Client: I have a nanobody design against transaldolase. How does it sit on the target?

Target sequence: MQFTNQATIEIYADGADINDMREMAKLPEVTGFTTNPSLMKRAGVTNYLAFAKQVVAEFPSMPVSFEVFTQDPDQIKEEATILSSLGPNVYVKVPILSLDGQPNINLLRELSNQGIKLNVTAITTKEQVRWALDALNPEVPAIVSLFVGRVADTGVDPTSFVICSSAMSYRYPNVKLLWASTREVDNIRQAEQSGLDIITVPPTILQKWLSRRDMTPADVALDTVRGFEEDIQALGFSILDDVADPVK

Starting nanobody: QVQLQESGGGLVAAGGSLRLSCAASGNISSIHTMGWYRQAPGKERELVASILIFGGTFYADSVKGRFTISRDNAKNTVYLAMASLKPEDTAVYYCAAASVDPKGRKRRWFDEEYYWGQGTQVTVSS

In silico complex, binder last:
Amino acid sequence: MQFTNQATIEIYADGADINDMREMAKLPEVTGFTTNPSLMKRAGVTNYLAFAKQVVAEFPSMPVSFEVFTQDPDQIKEEATILSSLGPNVYVKVPILSLDGQPNINLLRELSNQGIKLNVTAITTKEQVRWALDALNPEVPAIVSLFVGRVADTGVDPTSFVICSSAMSYRYPNVKLLWASTREVDNIRQAEQSGLDIITVPPTILQKWLSRRDMTPADVALDTVRGFEEDIQALGFSILDDVADPVK
Amino acid sequence: QVQLQESGGGLVAAGGSLRLSCAASGNISSIHTMGWYRQAPGKERELVASILIFGGTFYADSVKGRFTISRDNAKNTVYLAMASLKPEDTAVYYCAAASVDPKGRKRRWFDEEYYWGQGTQVTVSS
Repeated sequence: MQFTNQATIEIYADGADINDMREMAKLPEVTGFTTNPSLMKRAGVTNYLAFAKQVVAEFPSMPVSFEVFTQDPDQIKEEATILSSLGPNVYVKVPILSLDGQPNINLLRELSNQGIKLNVTAITTKEQVRWALDALNPEVPAIVSLFVGRVADTGVDPTSFVICSSAMSYRYPNVKLLWASTREVDNIRQAEQSGLDIITVPPTILQKWLSRRDMTPADVALDTVRGFEEDIQALGFSILDDVADPVK
Repeated sequence: QVQLQESGGGLVAAGGSLRLSCAASGNISSIHTMGWYRQAPGKERELVASILIFGGTFYADSVKGRFTISRDNAKNTVYLAMASLKPEDTAVYYCAAASVDPKGRKRRWFDEEYYWGQGTQVTVSS
């Protein structure tokens, strides 16, 4: 099924397993990739630059985001230049804060003014969105990544953060806002209705969405009961047998 | 739609020079990143040199000091001047670029497209 005219949000796959990325790239719904160090660790990536070169070579027509690793601004600039040079489709992920909690505003401005396409990441407040938007060169494409799930994990309703961020971005013709820290399939609908441009979806949630998007909520009840039956059969538990033979 | 056309490849003796050109044509709003990549037989494609929209450059270690990338924004063209060529430089050389259309009132978000040329052969004889 083609989602043209029905879906208004771009869906990126969030992963670091090259085989999963190959399968996701076959889906017309997936239009880009993001990675992060935790996903790379889980996927067993042992050489980051080699992995990044492979990804760019295999997915040359899709935007891909790669994160800088160091904390020293001069080393970050060198890393960003190397990553950006891998292909015209590369966005360099740089967090809004350094490890000491200081805003990376001057670093972001310098990189963007060099023409490096940035994905400003780990943003959790409206003020941080404003810092990122102010720092970015208006002629250079950029992504601003809102860590919505991380805000929600504190028990705070992230709705104001997301909606206000969307409104602020209207004046920036070369900026896309991205919903990150996706926790459930319904976050796709929430991001679209809030006016965000991209959502990045980890493999487990993407697979859940693809397998269930044609199911009604009522269909889920029967599917759940069937899953319980499979689990019970696999466990071999029996109340009636245990009552009949309690010593076993 | 943007098209990239490479030119300037060929056969050259070791120690010689070549100048590759890559012209972008078509409906061009803005060309941001341009670069040269190469692939030798039996090897992976590798970066040779790239140039950012505002003139920043990057070179692979294997070509530093011998190759120079430049761009002419008025012509939407990127150049690779190759000097002191070695047999190891033998490869197909590909141009790559990104084209960007900013978002506006008729467009929800900016559109980006990525283009790769068909390649030009460079052969360096010993």

Consultant: Its CDR3 does much of the work: Trp109 and Phe110 lie against target Lys176, Glu112 pairs with target Lys117, and Tyr114 rests on the target loops around Ser61 and Pro88. CDR1, CDR2 and several framework residues add further contacts. All structures and binding outcomes here are computed, not measured. Numbering runs sequentially along each chain, without an antibody scheme. Each variant is built on the best design so far, the reference, and compared with it.

Client: Is p.Gly56Ser/p.Phe58Asn/p.Pro102Arg likely to gain or lose affinity?

Consultant: Likely to gain, so it becomes the reference. In CDR2, Asn58 gives up phenylalanine's packing on target Ile82 but hydrogen-bonds to target Ser85, while Ser56 grazes target Gln114. In CDR3, Arg102 donates a hydrogen bond to the target's Pro173 backbone, which proline cannot do. The new bonds plausibly help, though their shares can't be separated.

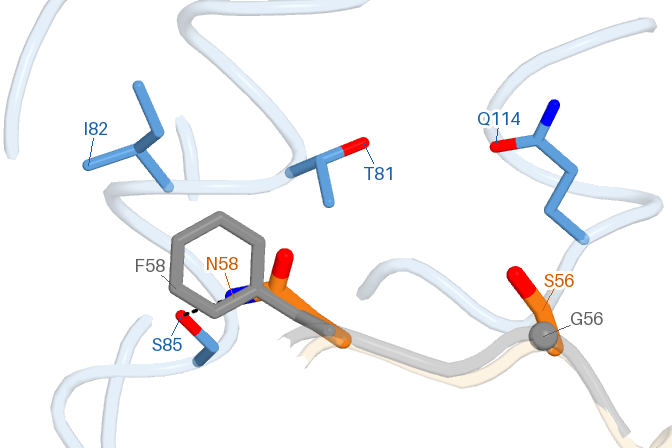
Binder p.Phe58Asn/p.Gly56Ser near target Thr81, Ile82, Ser85 and Gln114, with old side chains gray, new ones orange and target residues blue. Only one of the repeated predictions is pictured each time, with dashes for its possible hydrogen bonds; some don't hold up in repeat predictions, and the text doesn't count them.

Client: Any binding benefit from p.Phe54Asn/p.Arg108Asp?

Consultant: None; it's a large predicted liability, with no reliable placement on the target. In the reference, Phe54 covers target Asn113, Gly115, Asn137 and Val140, and Arg108 leans on target Tyr170. Shorter, polar or acidic replacements may be unable to supply that packing.

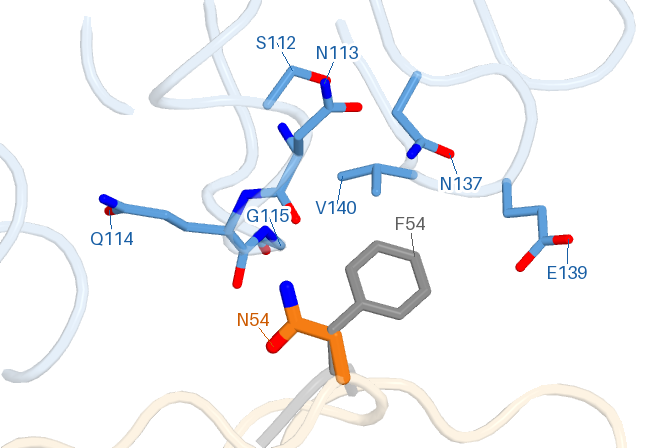
Binder p.Phe54Asn laid onto the reference pose, near target Asn113, Gly115, Asn137 and Val140.

Client: I'm worried p.Leu52Phe/p.Trp109Arg might wreck binding. Should I be?

Consultant: No, binding is predicted to improve, and both mutations carry forward. Trp109 packs on target Tyr170 in the reference, whereas Arg109 hydrogen-bonds to the backbones of target Ser169 and Val175 and forms a salt bridge with target Asp197. A long, positive donor seems well matched to those acceptors. Phe52 keeps leucine's contact with target Gly115 but loses Ile116, and the binder's Arg107 gains a salt bridge to target Glu10.

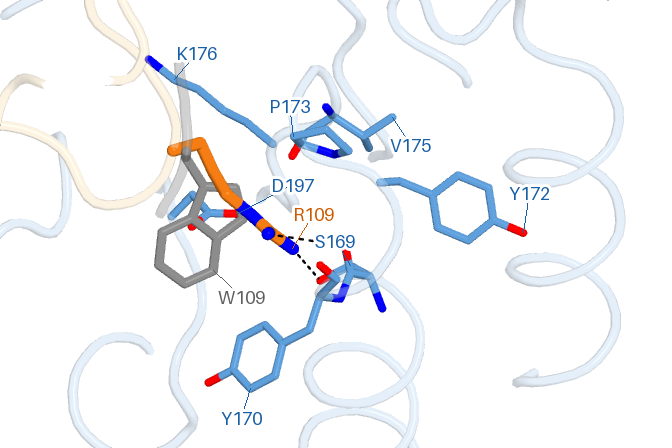
Binder p.Trp109Arg among target Ser169, Tyr170, Val175 and Asp197.

Client: Is p.Ser56Arg/p.Arg109Glu/p.Glu112Leu a stronger or weaker binder than the reference?

Consultant: Much weaker in the prediction, which finds no convincing pose. Glu109 would bring negative charge toward target Asp197, and Leu112 can neither pair with target Lys117 nor hydrogen-bond to target Tyr91. Either could be costly. Arg56 also adds bulk where serine just brushes the target.

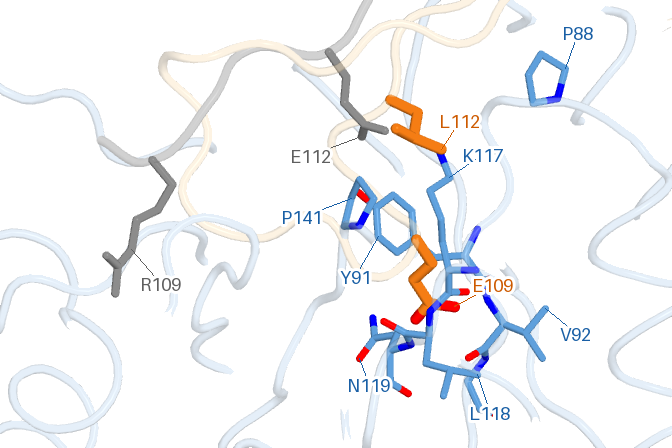
Binder p.Arg109Glu/p.Glu112Leu laid onto the reference pose, with target Tyr91 and Lys117.

Client: Would you expect p.Phe52Leu/p.Arg107Lys/p.Tyr114His to gain or lose affinity?

Consultant: I'd expect it to lose. Lys107 still touches target Glu10 but lacks arginine's salt bridge. His114 trades tyrosine's contacts with target Met62 and Pro88 for Pro63, while Leu52 regains target Ile116. Even conservative swaps can alter reach and shape, which may be the cost here.

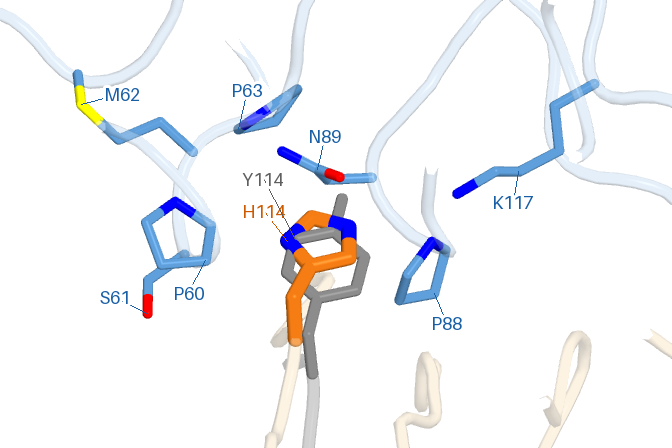
Binder p.Tyr114His beside target Ser61, Met62, Pro63, Pro88 and Asn89.

Client: Does p.Arg107Thr/p.Glu112Trp/p.Tyr114Gln offer any binding benefit?

Consultant: No, it's modelled as a severe liability, without a dependable pose. The mutations remove the charges that pair with target Glu10 and Lys117, along with the ring that lies on target Pro88. Any of these losses could be responsible.

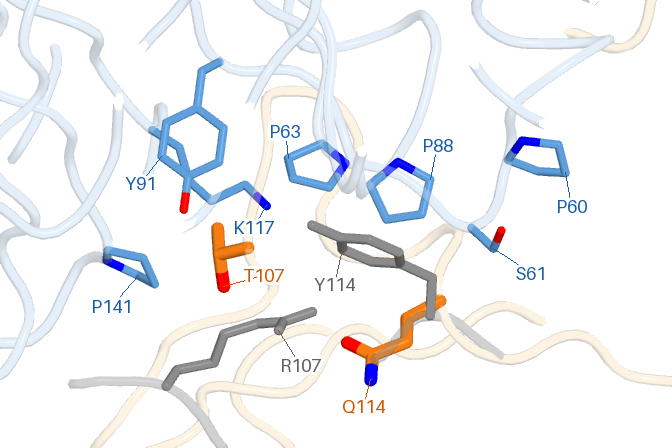
Binder p.Tyr114Gln/p.Arg107Thr laid onto the reference pose, with target Ser61, Pro88, Tyr91 and Lys117.

Client: Should I worry that p.Asn58Leu/p.Ala98Val/p.Tyr114Arg will spoil binding?

Consultant: Yes, binding is predicted to worsen sharply, and the placement becomes uncertain. The binder's Asn58 and Ala98 make only light contact in the reference, so I suspect Arg114, which replaces a flat packing surface with a flexible, charged chain. Val98 might also crowd target Pro88.

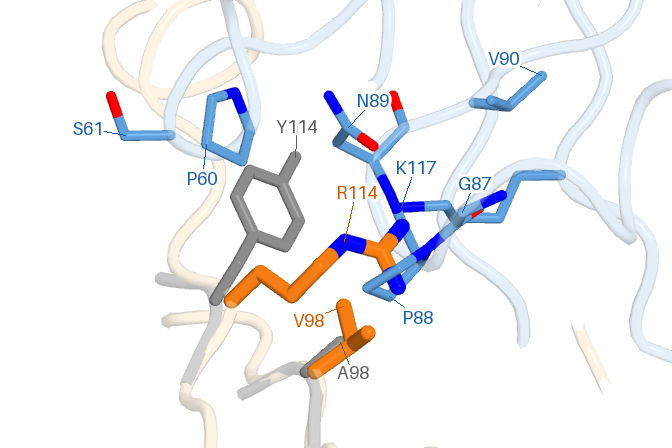
Binder p.Tyr114Arg/p.Ala98Val laid onto the reference pose, near target Ser61, Pro88 and Asn89.

Client: Stronger or weaker with p.Phe54Leu/p.Tyr114Ile?

Consultant: Predicted to be far weaker. Phe54 packs on target Glu139 and Val140, but Leu54 only skims Glu139. Ile114 keeps target Ser61, Pro88 and Asn89 while losing Met62. The binder's Arg107 also loses its salt bridge to target Glu10, so the damage may spread through CDR3.

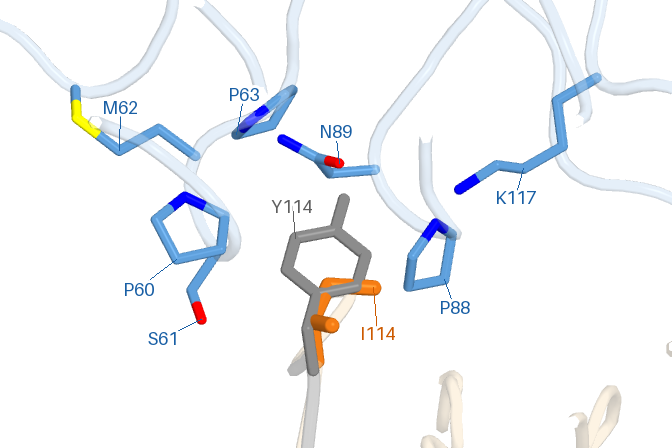
Binder p.Tyr114Ile against target Ser61, Met62, Pro88 and Asn89.

Client: Is affinity likely to rise or fall with p.Phe52Lys/p.Phe54Leu?

Consultant: Likely neither; it probably holds, and the reference stays. Lys52 packs on target Gly115 as phenylalanine does, and here Leu54 reaches target Asn113, Asn137, Glu139 and Val140. The binder's His32 loses a hydrogen bond, perhaps offsetting that packing. Since Leu54 can be tolerated, Ile114 looks the likelier cause of the previous drop, though Lys52 could be compensating.

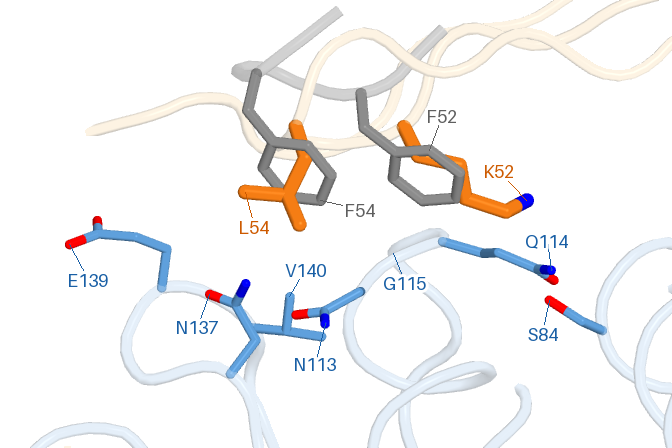
Binder p.Phe54Leu/p.Phe52Lys near target Asn113, Gly115, Asn137, Glu139 and Val140.

Client: Any benefit from p.His32Asn/p.Thr33Glu/p.Phe110Tyr?

Consultant: Yes, a predicted benefit, making this the new reference. In CDR1, Asn32 preserves histidine's hydrogen bond to the target's Glu139 backbone, and Glu33 forms a salt bridge with target Lys117, where threonine has no lasting contact. Tyr110 loses target Pro141 but keeps its hold on target Lys176 and adds a hydrogen bond to the target's Asn174 backbone. Both new polar links may contribute.

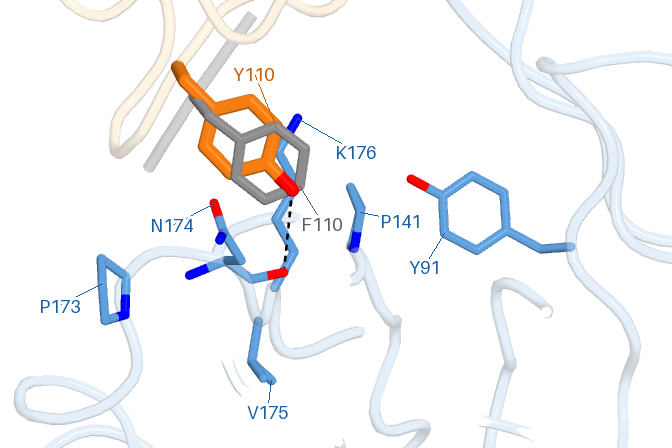
Binder p.Phe110Tyr beside target Pro141, Asn174 and Lys176.

Client: Could p.Arg109Gly/p.Tyr110Leu wreck binding?

Consultant: Yes, the predicted loss is large. Arg109's bonds to target Ser169, Val175 and Asp197 vanish, as do Tyr110's to target Asn174 and Lys176. Both replacements merely graze target Glu10, and the binder's Asp111 ends up near that like charge. This stretch of CDR3 seems to lose its anchorage.

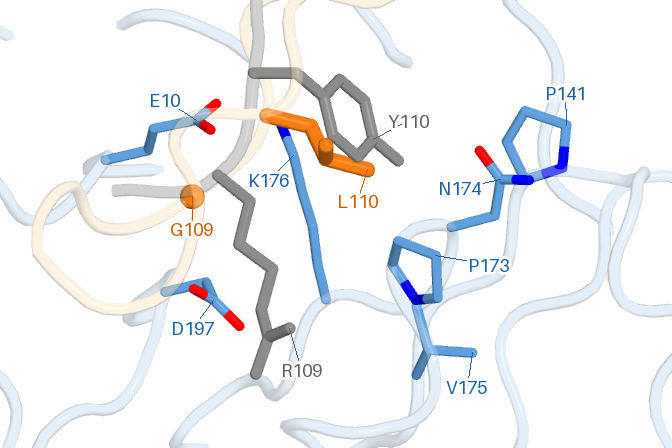
Binder p.Tyr110Leu/p.Arg109Gly with target Glu10, Asn174, Val175, Lys176 and Asp197.

Client: Is p.Glu33Val/p.Tyr114Arg stronger or weaker than the reference?

Consultant: Far weaker, as modelled, with no trustworthy pose. Val33 cannot form a salt bridge with target Lys117, and Arg114 removes the ring from target Ser61, Pro88 and Asn89. Earlier references manage without an acid at binder position 33, which makes Arg114 the stronger suspect.

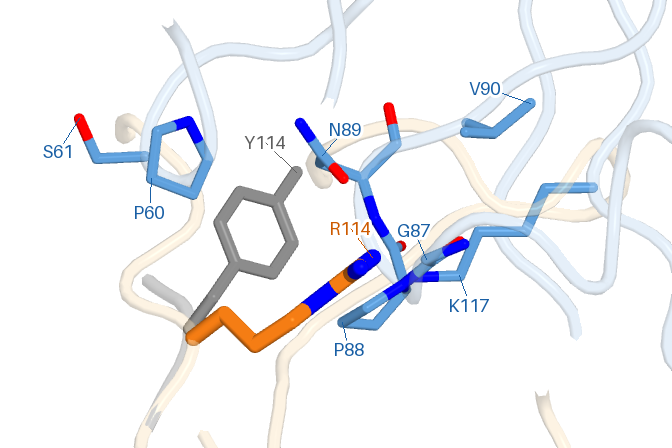
Binder p.Tyr114Arg laid onto the reference pose, near target Ser61, Pro88 and Asn89.

Client: Assess whether p.Asn58Ser/p.Arg109Asn/p.Tyr114Ile gains or loses affinity.

Consultant: It's likely to lose a great deal. Ser58 swaps packing for a hydrogen bond to the target's Gln114 backbone, but Asn109, short and uncharged, keeps none of arginine's contacts. The binder's Arg102 and Tyr110 lose hydrogen bonds too. Ile114 touches the same residues as tyrosine, so the contacts don't explain any cost it carries.

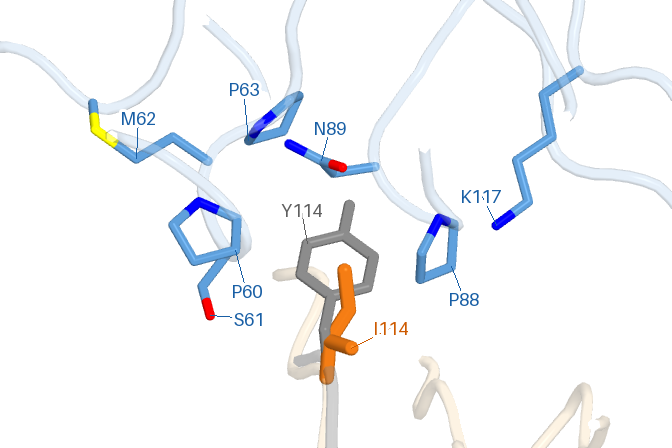
Binder p.Tyr114Ile next to target Ser61, Pro88 and Asn89.

Client: Is there any binding benefit in p.Phe52Tyr/p.Glu112Asp/p.Tyr114His?

Consultant: None; it's a major predicted liability, with the pose left unresolved. In this reference Phe52 nestles among target Gly115, Lys117, Glu139, Val140 and Pro141, where an added hydroxyl may not fit. Asp112 keeps its charge but may fall short of target Tyr91 and Lys117, and His114 offers a smaller ring.

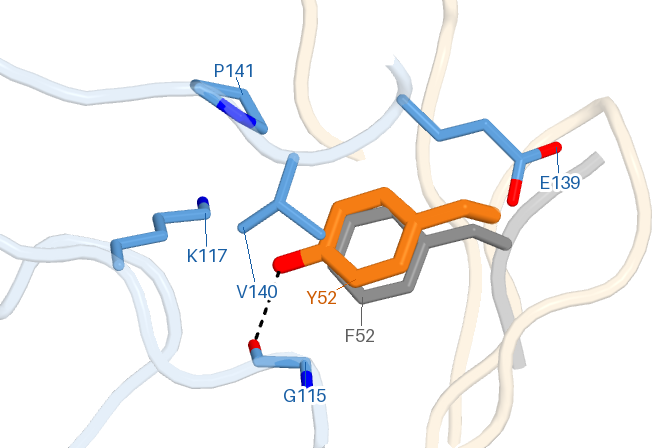
Binder p.Phe52Tyr laid onto the reference pose, among target Gly115, Lys117, Glu139, Val140 and Pro141.

Client: I'm uneasy about p.Glu33Tyr/p.Tyr110Gln. Should I be?

Consultant: Yes, binding is predicted to worsen greatly, and the nanobody shifts. Tyr33 exchanges the salt bridge to target Lys117 for a slight touch on target Pro88. Gln110 loses target Asn174 and Lys176, and the binder's Asp111 again approaches target Glu10. Hydrogen-bonding ability alone may not replace tyrosine's ring.

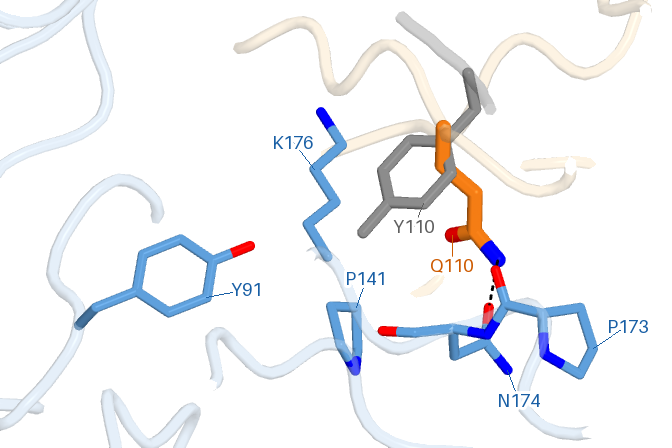
Binder p.Tyr110Gln near target Pro141, Asn174 and Lys176.

Client: Which design comes out best overall?

Consultant: The one carrying p.His32Asn/p.Thr33Glu/p.Leu52Phe/p.Gly56Ser/p.Phe58Asn/p.Pro102Arg/p.Trp109Arg/p.Phe110Tyr. It is predicted to bind far better than the start, with a confidently modelled interface.

Final nanobody: QVQLQESGGGLVAAGGSLRLSCAASGNISSINEMGWYRQAPGKERELVASIFIFGSTNYADSVKGRFTISRDNAKNTVYLAMASLKPEDTAVYYCAAASVDRKGRKRRRYDEEYYWGQGTQVTVSS

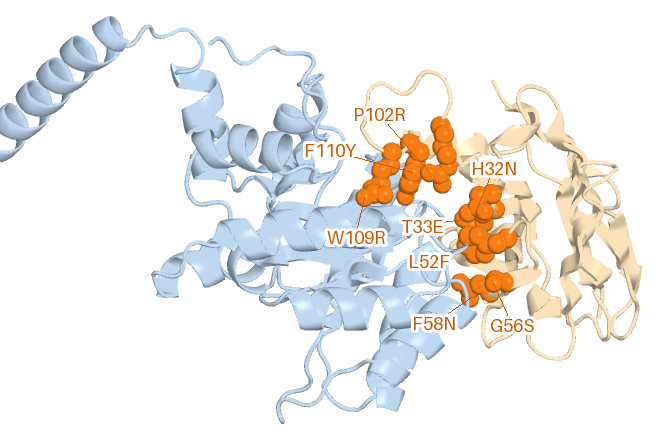
The whole final complex, with the target pale blue, the binder pale orange and side chains that differ from the start as orange spheres.

Client: So what does this target want from a binder?

Consultant: The predictions favor polar anchors supported by aromatic packing. On the binder, that means a long, positive Arg109 reaching target Asp197 and nearby backbone, Tyr110 against target Asn174 and Lys176, and a donor such as Arg102 at target Pro173. Target Lys117 suits glutamates at binder positions 33 and 112. The binder's Tyr114 covers target Ser61, Pro88 and Asn89, and every variant replacing it fares worse. CDR2 seems more accommodating, though the best design packs Phe52 and Phe54 around target Glu139, with small polar residues at 56 and 58.

The predictions argue against short or acidic side chains at binder position 109, losing the ring at 110 or 114, and shortening or neutralizing Glu112. Because no mutation appears alone, these preferences are inferences from combinations.